User: How can a small helical binder grip a surface where greasy leucine, isoleucine and phenylalanine side chains lie among polar and charged ones? The target is the HPt (histidine-containing phosphotransfer) domain-containing protein from Salinibacter ruber.

Target sequence: MSSSGTESPDSRGRLPSSGHLSSSLKRIKDAPVVHTDALRQQASDLGTDALDAPIVRQLVSSFLESSREAVPAVIEAVENNEWDDAAKAAHRIKGGAGHVGAEALAEAGRAIEHGIEEERFDRVRRVAKVLPKTLSNAESKLRETVGSLPK

Starting minibinder, 70 residues: HPMTREEQIARLERELVEIEEMQRSLRKAYDRAIRSGAGPDDPSLRFYRLMARMLARQKAEAEAELAALQ

In silico complex, binder last:
């Protein structure tokens, strides 16, 4: 939780790099692991109010399958400086996470995409390091929320 | 506690009913998105297609398992 103190304004539209990096990681940490209202809206779009309905469990299972492929893909691409591949896999993470309300993971995907666009590769590497834990947290919370997942 | 053959058949039949219900709900959600102007690259449609592939796989596996028991 950041203090309310005012940092000095940037002199030409640039913030200190460490402040900018801290902002990205703080958004990931401050985002809900799972935003239940967003998941409930997605469930409603699929025809149910019950978060433990089979189709909601299928939604979560599909997200997890996609993310378990995409997270290692980001990490491998970042390690090999393959930035286009890293951005594509991060885009998949952002989209899938958004559909199940996994907002911390979605924010991590967004931060990687934007970091690559801005050529902030050290930020990208730091965010990539938290992807596995961020996904694990989302999975644990989703399993608590929707119950048993299909095979 | 091994299931009897009849218990296994009943479970698979319930599973198939659930899968088919999910396929219908997913199709309705897909059609609504199309009517609302979603293009083929819309993130929701891409995600619905992933779900459809997984449901189709699950259905085929359950059907094969059921056929082997009969």
């Amino acid at each position: 939780m950041s203090s309310s103190g005012t940092e000095s304004p940037d002199s030409r539209g640039r913030l200190p790099s460490s402040g900018h990096l801290s902002s990205s990681l703080k958004r990931i940490k401050d985002a809900p692991v799972v935003h239940t209202d967003a998941l409930r809206q997605q469930a409603s779009d699929l025809g149910t109010d019950a978060l433990d309905a089979p189709i909601v469990r299928q939604l979560v299972s599909s997200f997890l399958e996609s993310s378990r492929e995409a997270v290692p893909a980001v990490i491998e691409a970042v390690e090999n400086n393959e930035w286009d591949d890293a951005a594509k896999a991060a885009h998949r993470i952002k989209g899938g996470a958004g559909h199940v309300g996994a907002e911390a993971l979605a924010e991590a995907g967004r931060a990687i995409e934007h970091g690559i666009e801005e050529e902030r590769f050290d930020r990208v590497r730091r965010v990539a390091k938290v992807l596995p834990k961020t996904l694990s947290n989302a999975e644990s919370k989703l399993r608590e929320t929707v119950g048993s997942l299909p095979k | 506690h091994p299931m009897t053959r009849e218990e296994q058949i009943a479970r698979l039949e319930r599973e198939l009913v659930e899968i088919e219900e999910m396929q219908r709900s997913l199709r309705k959600a897909y059609d609504r998105a199309i009517r609302s102007g979603a293009g083929p690259d819309d993130p929701s449609l891409r995600f619905y297609r992933l779900m459809a592939r997984m449901l189709a796989r699950q259905k085929a596996e359950a059907e094969a398992e059921l056929a082997a028991l009969q």

Model: It has to cover nonpolar surface without stranding polar groups away from water or a partner. Every structure and binding change here comes from a computational assessment of predicted interfaces, not from measurement.

User: What does R11Q/R32T/L55N do to the starting binder?

Model: Computed binding goes down sharply, and no reliable pose emerges. In the parent sequence, the best design so far, Arg32 on helix 1 hydrogen-bonds to the backbone of target Asp45, and Leu55 on helix 2 rests against target Gln58. Binder Arg11 has no steady contact, so the other two substitutions are likelier causes.

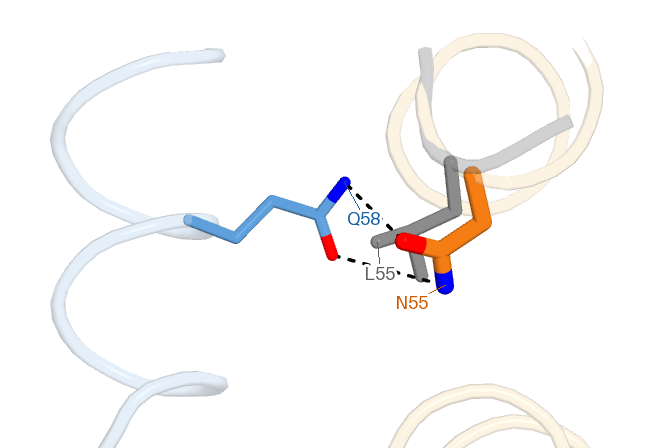
L55N beside target Gln58, with the old side chain gray, the new one orange and target residues blue. In every panel, a dashed line is a polar contact in that particular model; some don't hold up in repeat predictions, and the text doesn't count them.

User: And A29V/S44L/L50E?

Model: This is predicted to destabilize the complex. Binder Val29 only grazes target Asp45 and Leu46, and Leu44 trades a hydrogen bond to target His99 for packing. Binder Leu50 lies against target Ser62, whereas its replacement puts a negative charge near target Glu65, probably causing repulsion.

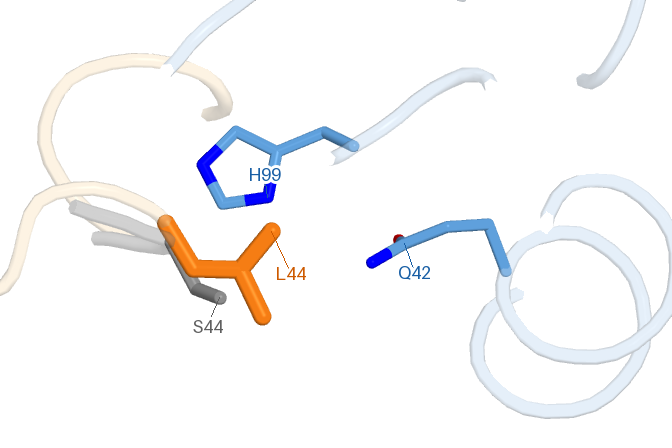
S44L with target Gln42 and His99.

User: What about P40L/L50K?

Model: Computed binding goes down. Binder loop position 40 has no steady contact either way, while Lys50 leans on target Ser66 instead of Ser62. Both charges at 50 accompany losses, suggesting that leucine suits it better, though neither is tested alone.

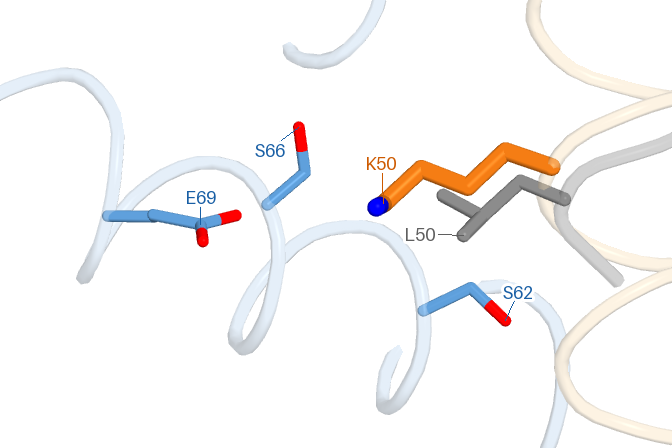
L50K near target Ser62, Ser66 and Glu69.

User: How does L26Y/F47G/M54F fare?

Model: It is predicted to destabilize the complex greatly, leaving no dependable pose. Binder Phe47 normally nestles among target Leu59, Ser62, Phe63 and His99. Glycine removes that ring and may loosen helix 2, though the new aromatic bulk at binder positions 26 and 54 could also contribute.

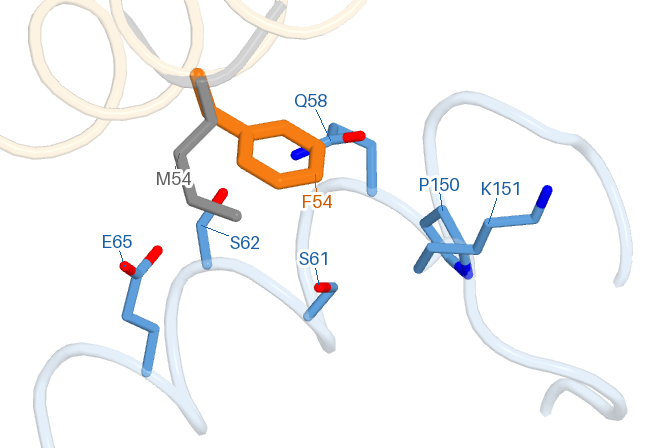
M54F laid onto the parent sequence's pose, near target Gln58, Ser62 and Glu65.

User: What happens with M22E/Y48R?

Model: Computed binding falls steeply, and the binder cannot be placed with confidence. In the parent sequence, Met22 covers target Pro54 and Ile55, and Tyr48 covers target Leu46. Charged replacements would presumably pay to shed water against these nonpolar partners.

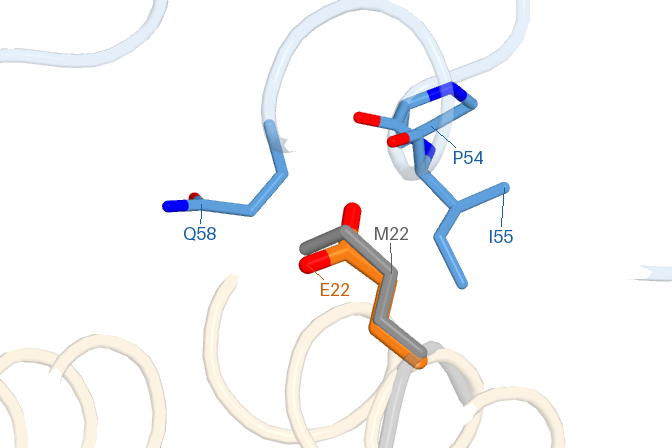
M22E laid onto the parent sequence's pose, with target Pro54, Ile55 and Gln58.

User: And two histidines, S44H/L55H?

Model: A large destabilization is predicted. Binder His44 touches target His99 without serine's hydrogen bond, and His55 still meets target Gln58. Binder Leu50 loses target Ser62 and binder Met51 loses target Gln58, so the rings may disturb how helix 2 sits.

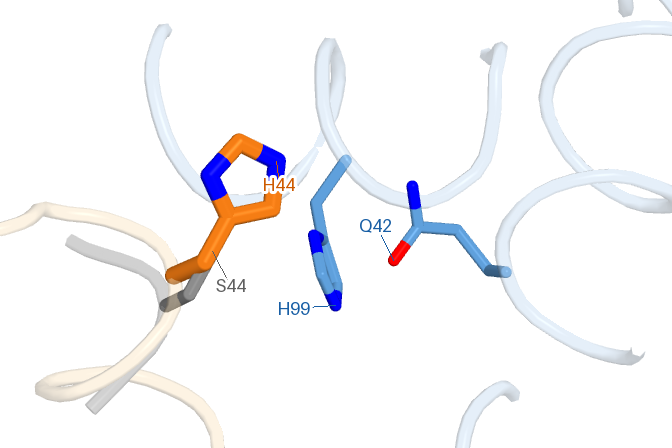
S44H beside target Gln42 and His99.

User: What does H1S/A29V give?

Model: Computed binding drops. The binder's first residue makes no steady contact, and Val29 rests on target Leu46 as alanine does, so the contacts don't explain it. Valine's weaker preference for helices is one possibility.

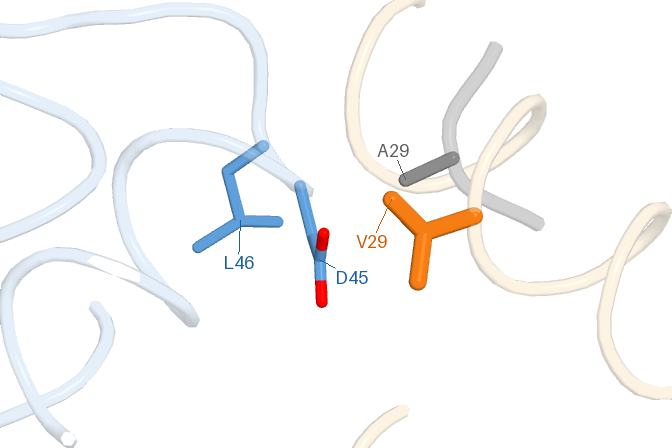
A29V with target Asp45 and Leu46.

User: How about E18K/F47V/Q58L?

Model: This trial is predicted to destabilize the complex severely. Of the phenylalanine's target partners, binder Val47 keeps only His99, probably leaving nonpolar surface uncovered. Binder Lys18 loses contact with target Pro54, and Leu58 cannot hydrogen-bond to target Gln58. The bond from binder Ser44 to target His99 goes too.

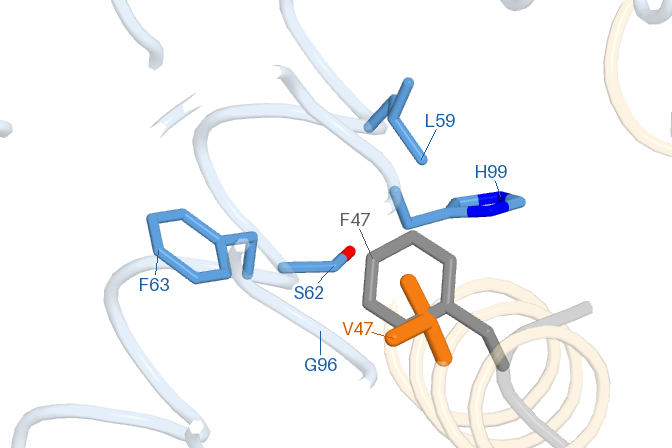
F47V among target Leu59, Ser62, Phe63, Gly96 and His99.

User: What comes of L26I/M54Q?

Model: Computed binding goes up, and this becomes the parent sequence. Where binder Met54 simply lies against target Ser62 and Glu65, Gln54 hydrogen-bonds to both and to target Gln58. Binder position 26 skims target Leu46 and Ile55 either way, so the amide is the likelier contributor, though it is not isolated. The gain comes despite binder Ser44 losing its hydrogen bond and binder Arg46 approaching the like-charged target Arg92.

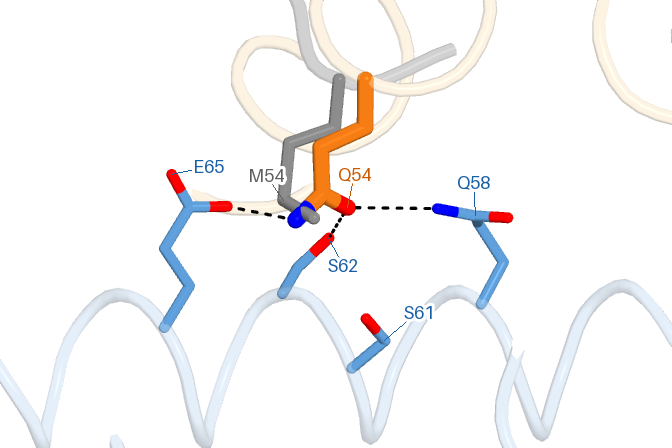
M54Q with target Gln58, Ser61, Ser62 and Glu65.

User: And A29R/L55F on that parent sequence?

Model: Computed binding goes down a long way. Binder Arg29 presses on target Asp45 and Leu46, and Phe55 retains target Gln58. Contacts appear around target His91 and His99, but binder Glu18, Arg32 and Tyr48 lose target Pro54, Asp45 and Leu46, respectively. The larger side chains may tilt the binder.

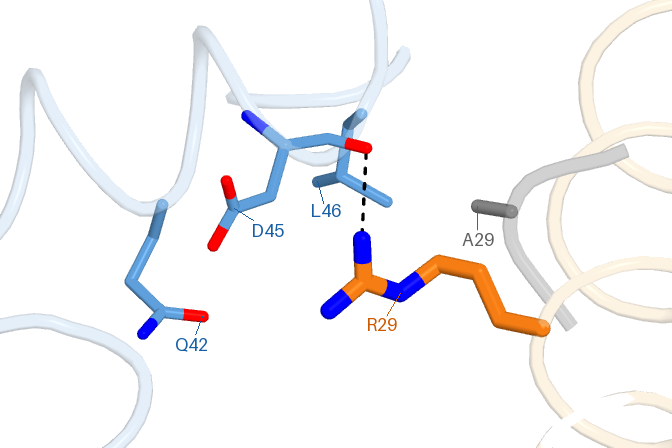
A29R near target Gln42, Asp45 and Leu46.

User: What if the aromatics swap, as F47Y/Y48F?

Model: The swap is predicted to destabilize the complex. Binder Tyr47 keeps the ring's partners and adds target Ser66, while Phe48 still covers target Leu46. The contacts offer no clear cause, although partly burying a hydroxyl at 47 or losing one at 48 could be costly.

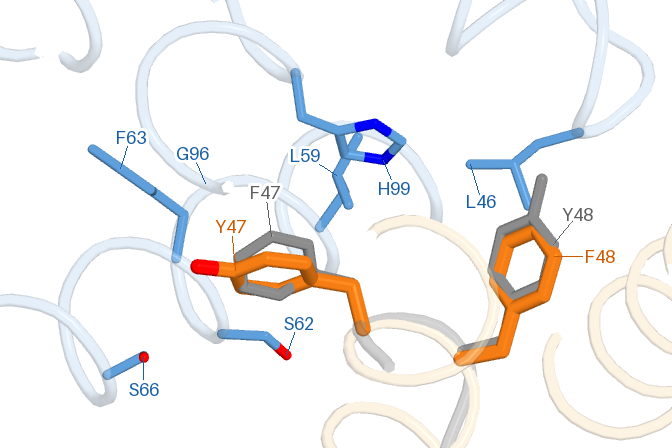
F47Y/Y48F with target Leu46, Leu59, Phe63, Ser66 and His99.

User: How does R46E/Q54N compare?

Model: Computed binding is far lower. Binder Arg46 hydrogen-bonds to target Ser66 despite the nearby target Arg92, whereas Glu46 finds no steady partner. The shorter binder Asn54 keeps bonds to target Ser62 and Glu65 but loses target Gln58. Either loss could matter.

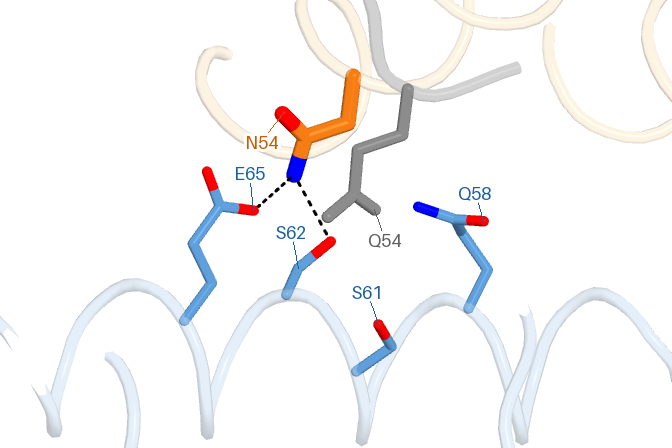
Q54N beside target Gln58, Ser61, Ser62 and Glu65.

User: And E21S/I26L/Q54D?

Model: Computed binding is essentially unchanged, so the parent sequence stays. Binder position 21 has no steady contact, and 26 remains marginal. Binder Asp54 bonds only to target Ser62 and sits near the like-charged target Glu65, which loses its salt bridge to binder Arg57. These contacts don't explain the tolerance, which cautions against blaming the previous trial on a shorter residue 54 alone.

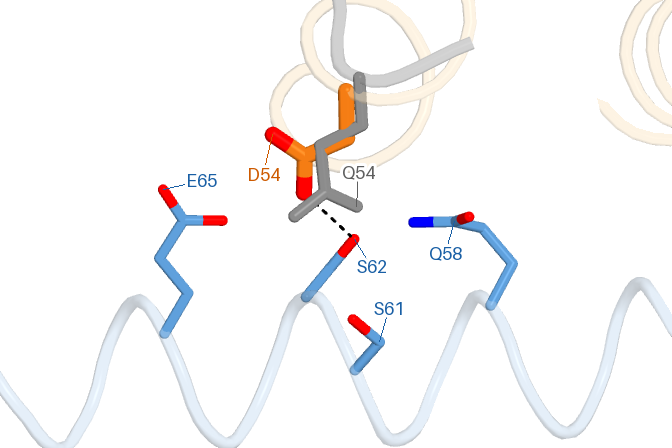
Q54D with target Gln58, Ser61, Ser62 and Glu65.

User: What about Q54Y/Q58K?

Model: The pair is predicted to destabilize the complex heavily, with no trustworthy pose. Both binder glutamines hydrogen-bond to target Gln58, and Gln54 also reaches target Ser62 and Glu65. A bulky ring and a positive charge may fit this polar patch poorly.

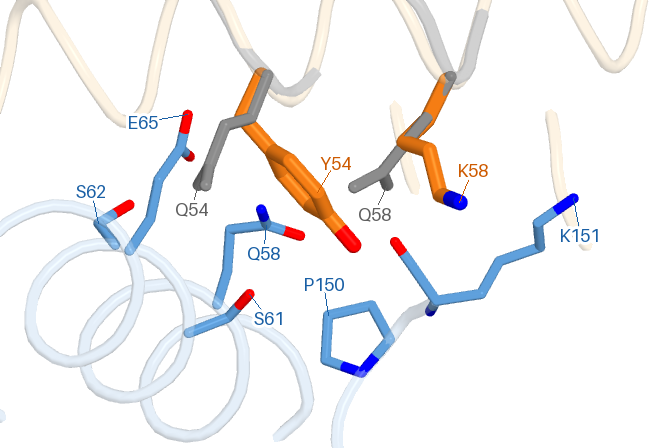
Q54Y/Q58K laid onto the parent sequence's pose, near target Gln58, Ser62 and Glu65.

User: What does M22H/L55Y/Q58V do?

Model: It sends computed binding sharply down. Binder His22 keeps target Ile55 but loses Pro54. Binder Tyr55 still touches target Gln58, while Val58 gives up the hydrogen bond to it. Binder Glu18 also leaves target Pro54 and the Arg57 salt bridge breaks, suggesting disruption along both binder helices.

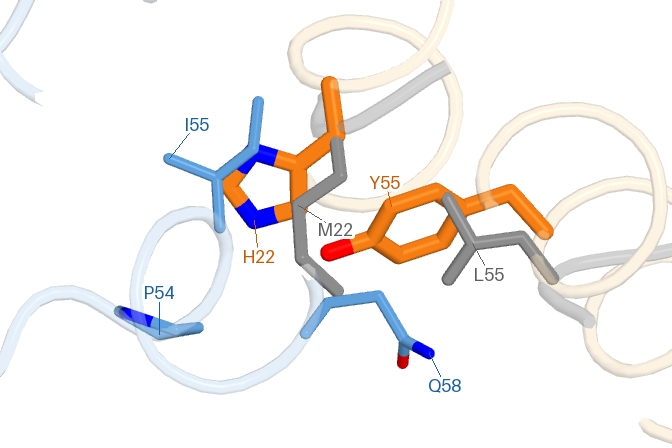
M22H/L55Y with target Pro54, Ile55 and Gln58.

User: How does E18Q/R32Y/P43I fare?

Model: It is predicted to stabilize the complex, and all three substitutions join the parent sequence. Binder Gln18 still meets target Pro54, Ile43 covers target Gly95 and His99 as proline does, and Tyr32 loses the bond to target Asp45's backbone. The contacts alone don't explain the gain. Isoleucine might fit the surface over the glycine more snugly, but no substitution can take individual credit.

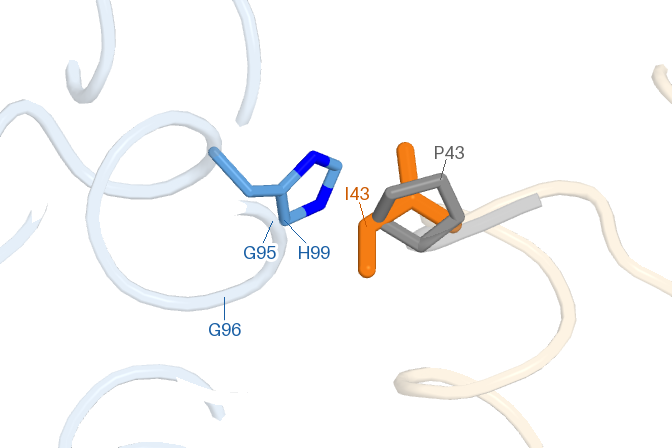
P43I beside target Gly95, Gly96 and His99.

User: And I26L/R53K?

Model: Computed binding holds about level, and the parent sequence is kept. Binder Leu26 brushes target Leu46 and Ile55 as isoleucine does, and neither residue at binder position 53 has a steady partner. Binder Ala29 and Met51 gain contact with target Leu46, perhaps offsetting a lost bond from binder Gln54 to target Ser62.

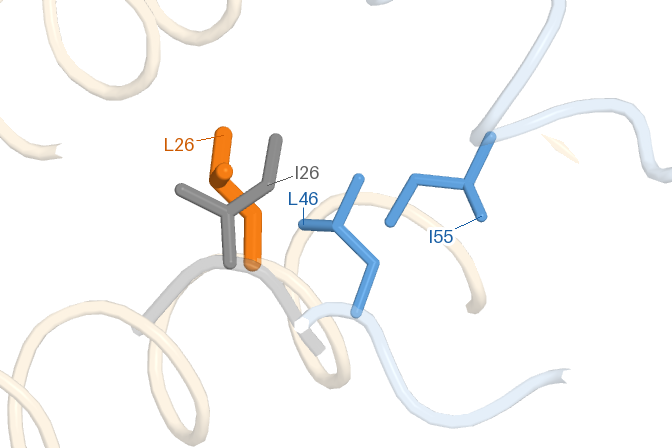
I26L with target Leu46 and Ile55.

User: Which design comes out best overall?

Model: The one carrying E18Q/L26I/R32Y/P43I/M54Q, with computed binding far above the start and a confidently predicted interface.

Its sequence: HPMTREEQIARLERELVQIEEMQRSIRKAYDYAIRSGAGPDDISLRFYRLMARQLARQKAEAEAELAALQ

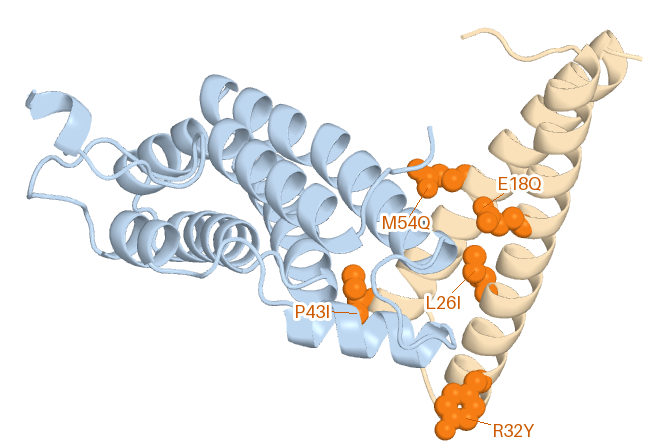
The whole final complex, with the target pale blue, the binder pale orange and side chains that differ from the start as orange spheres.

User: What does this target want from a binder?

Model: The predictions favor a nonpolar core with polar edges, mostly on binder helix 2, though grouped substitutions make each preference an inference. The core calls for Phe47 against target Leu59, Phe63 and His99, supported by the binder's aliphatic Leu50, Met51 and Leu55. Binder Ile43 covers target Gly95 and His99, Tyr48 covers target Leu46, and Met22 on helix 1 covers target Pro54 and Ile55.

At the polar edge, the predictions favor binder Gln54 and Gln58 hydrogen-bonding to the patch formed by target Gln58, Ser62 and Glu65, with binder Arg57 pairing with that glutamate. Aspartate at binder position 54 is tolerated in one combination, so not every bond appears essential.

They disfavor designs that shrink binder Phe47, put charges at binder positions 22, 48 or 50, reverse the charge of Arg46 or replace binder Gln58. Enlarging binder Ala29 or Ser44, or placing rings at binder positions 54 or 55, also accompanies lower computed binding.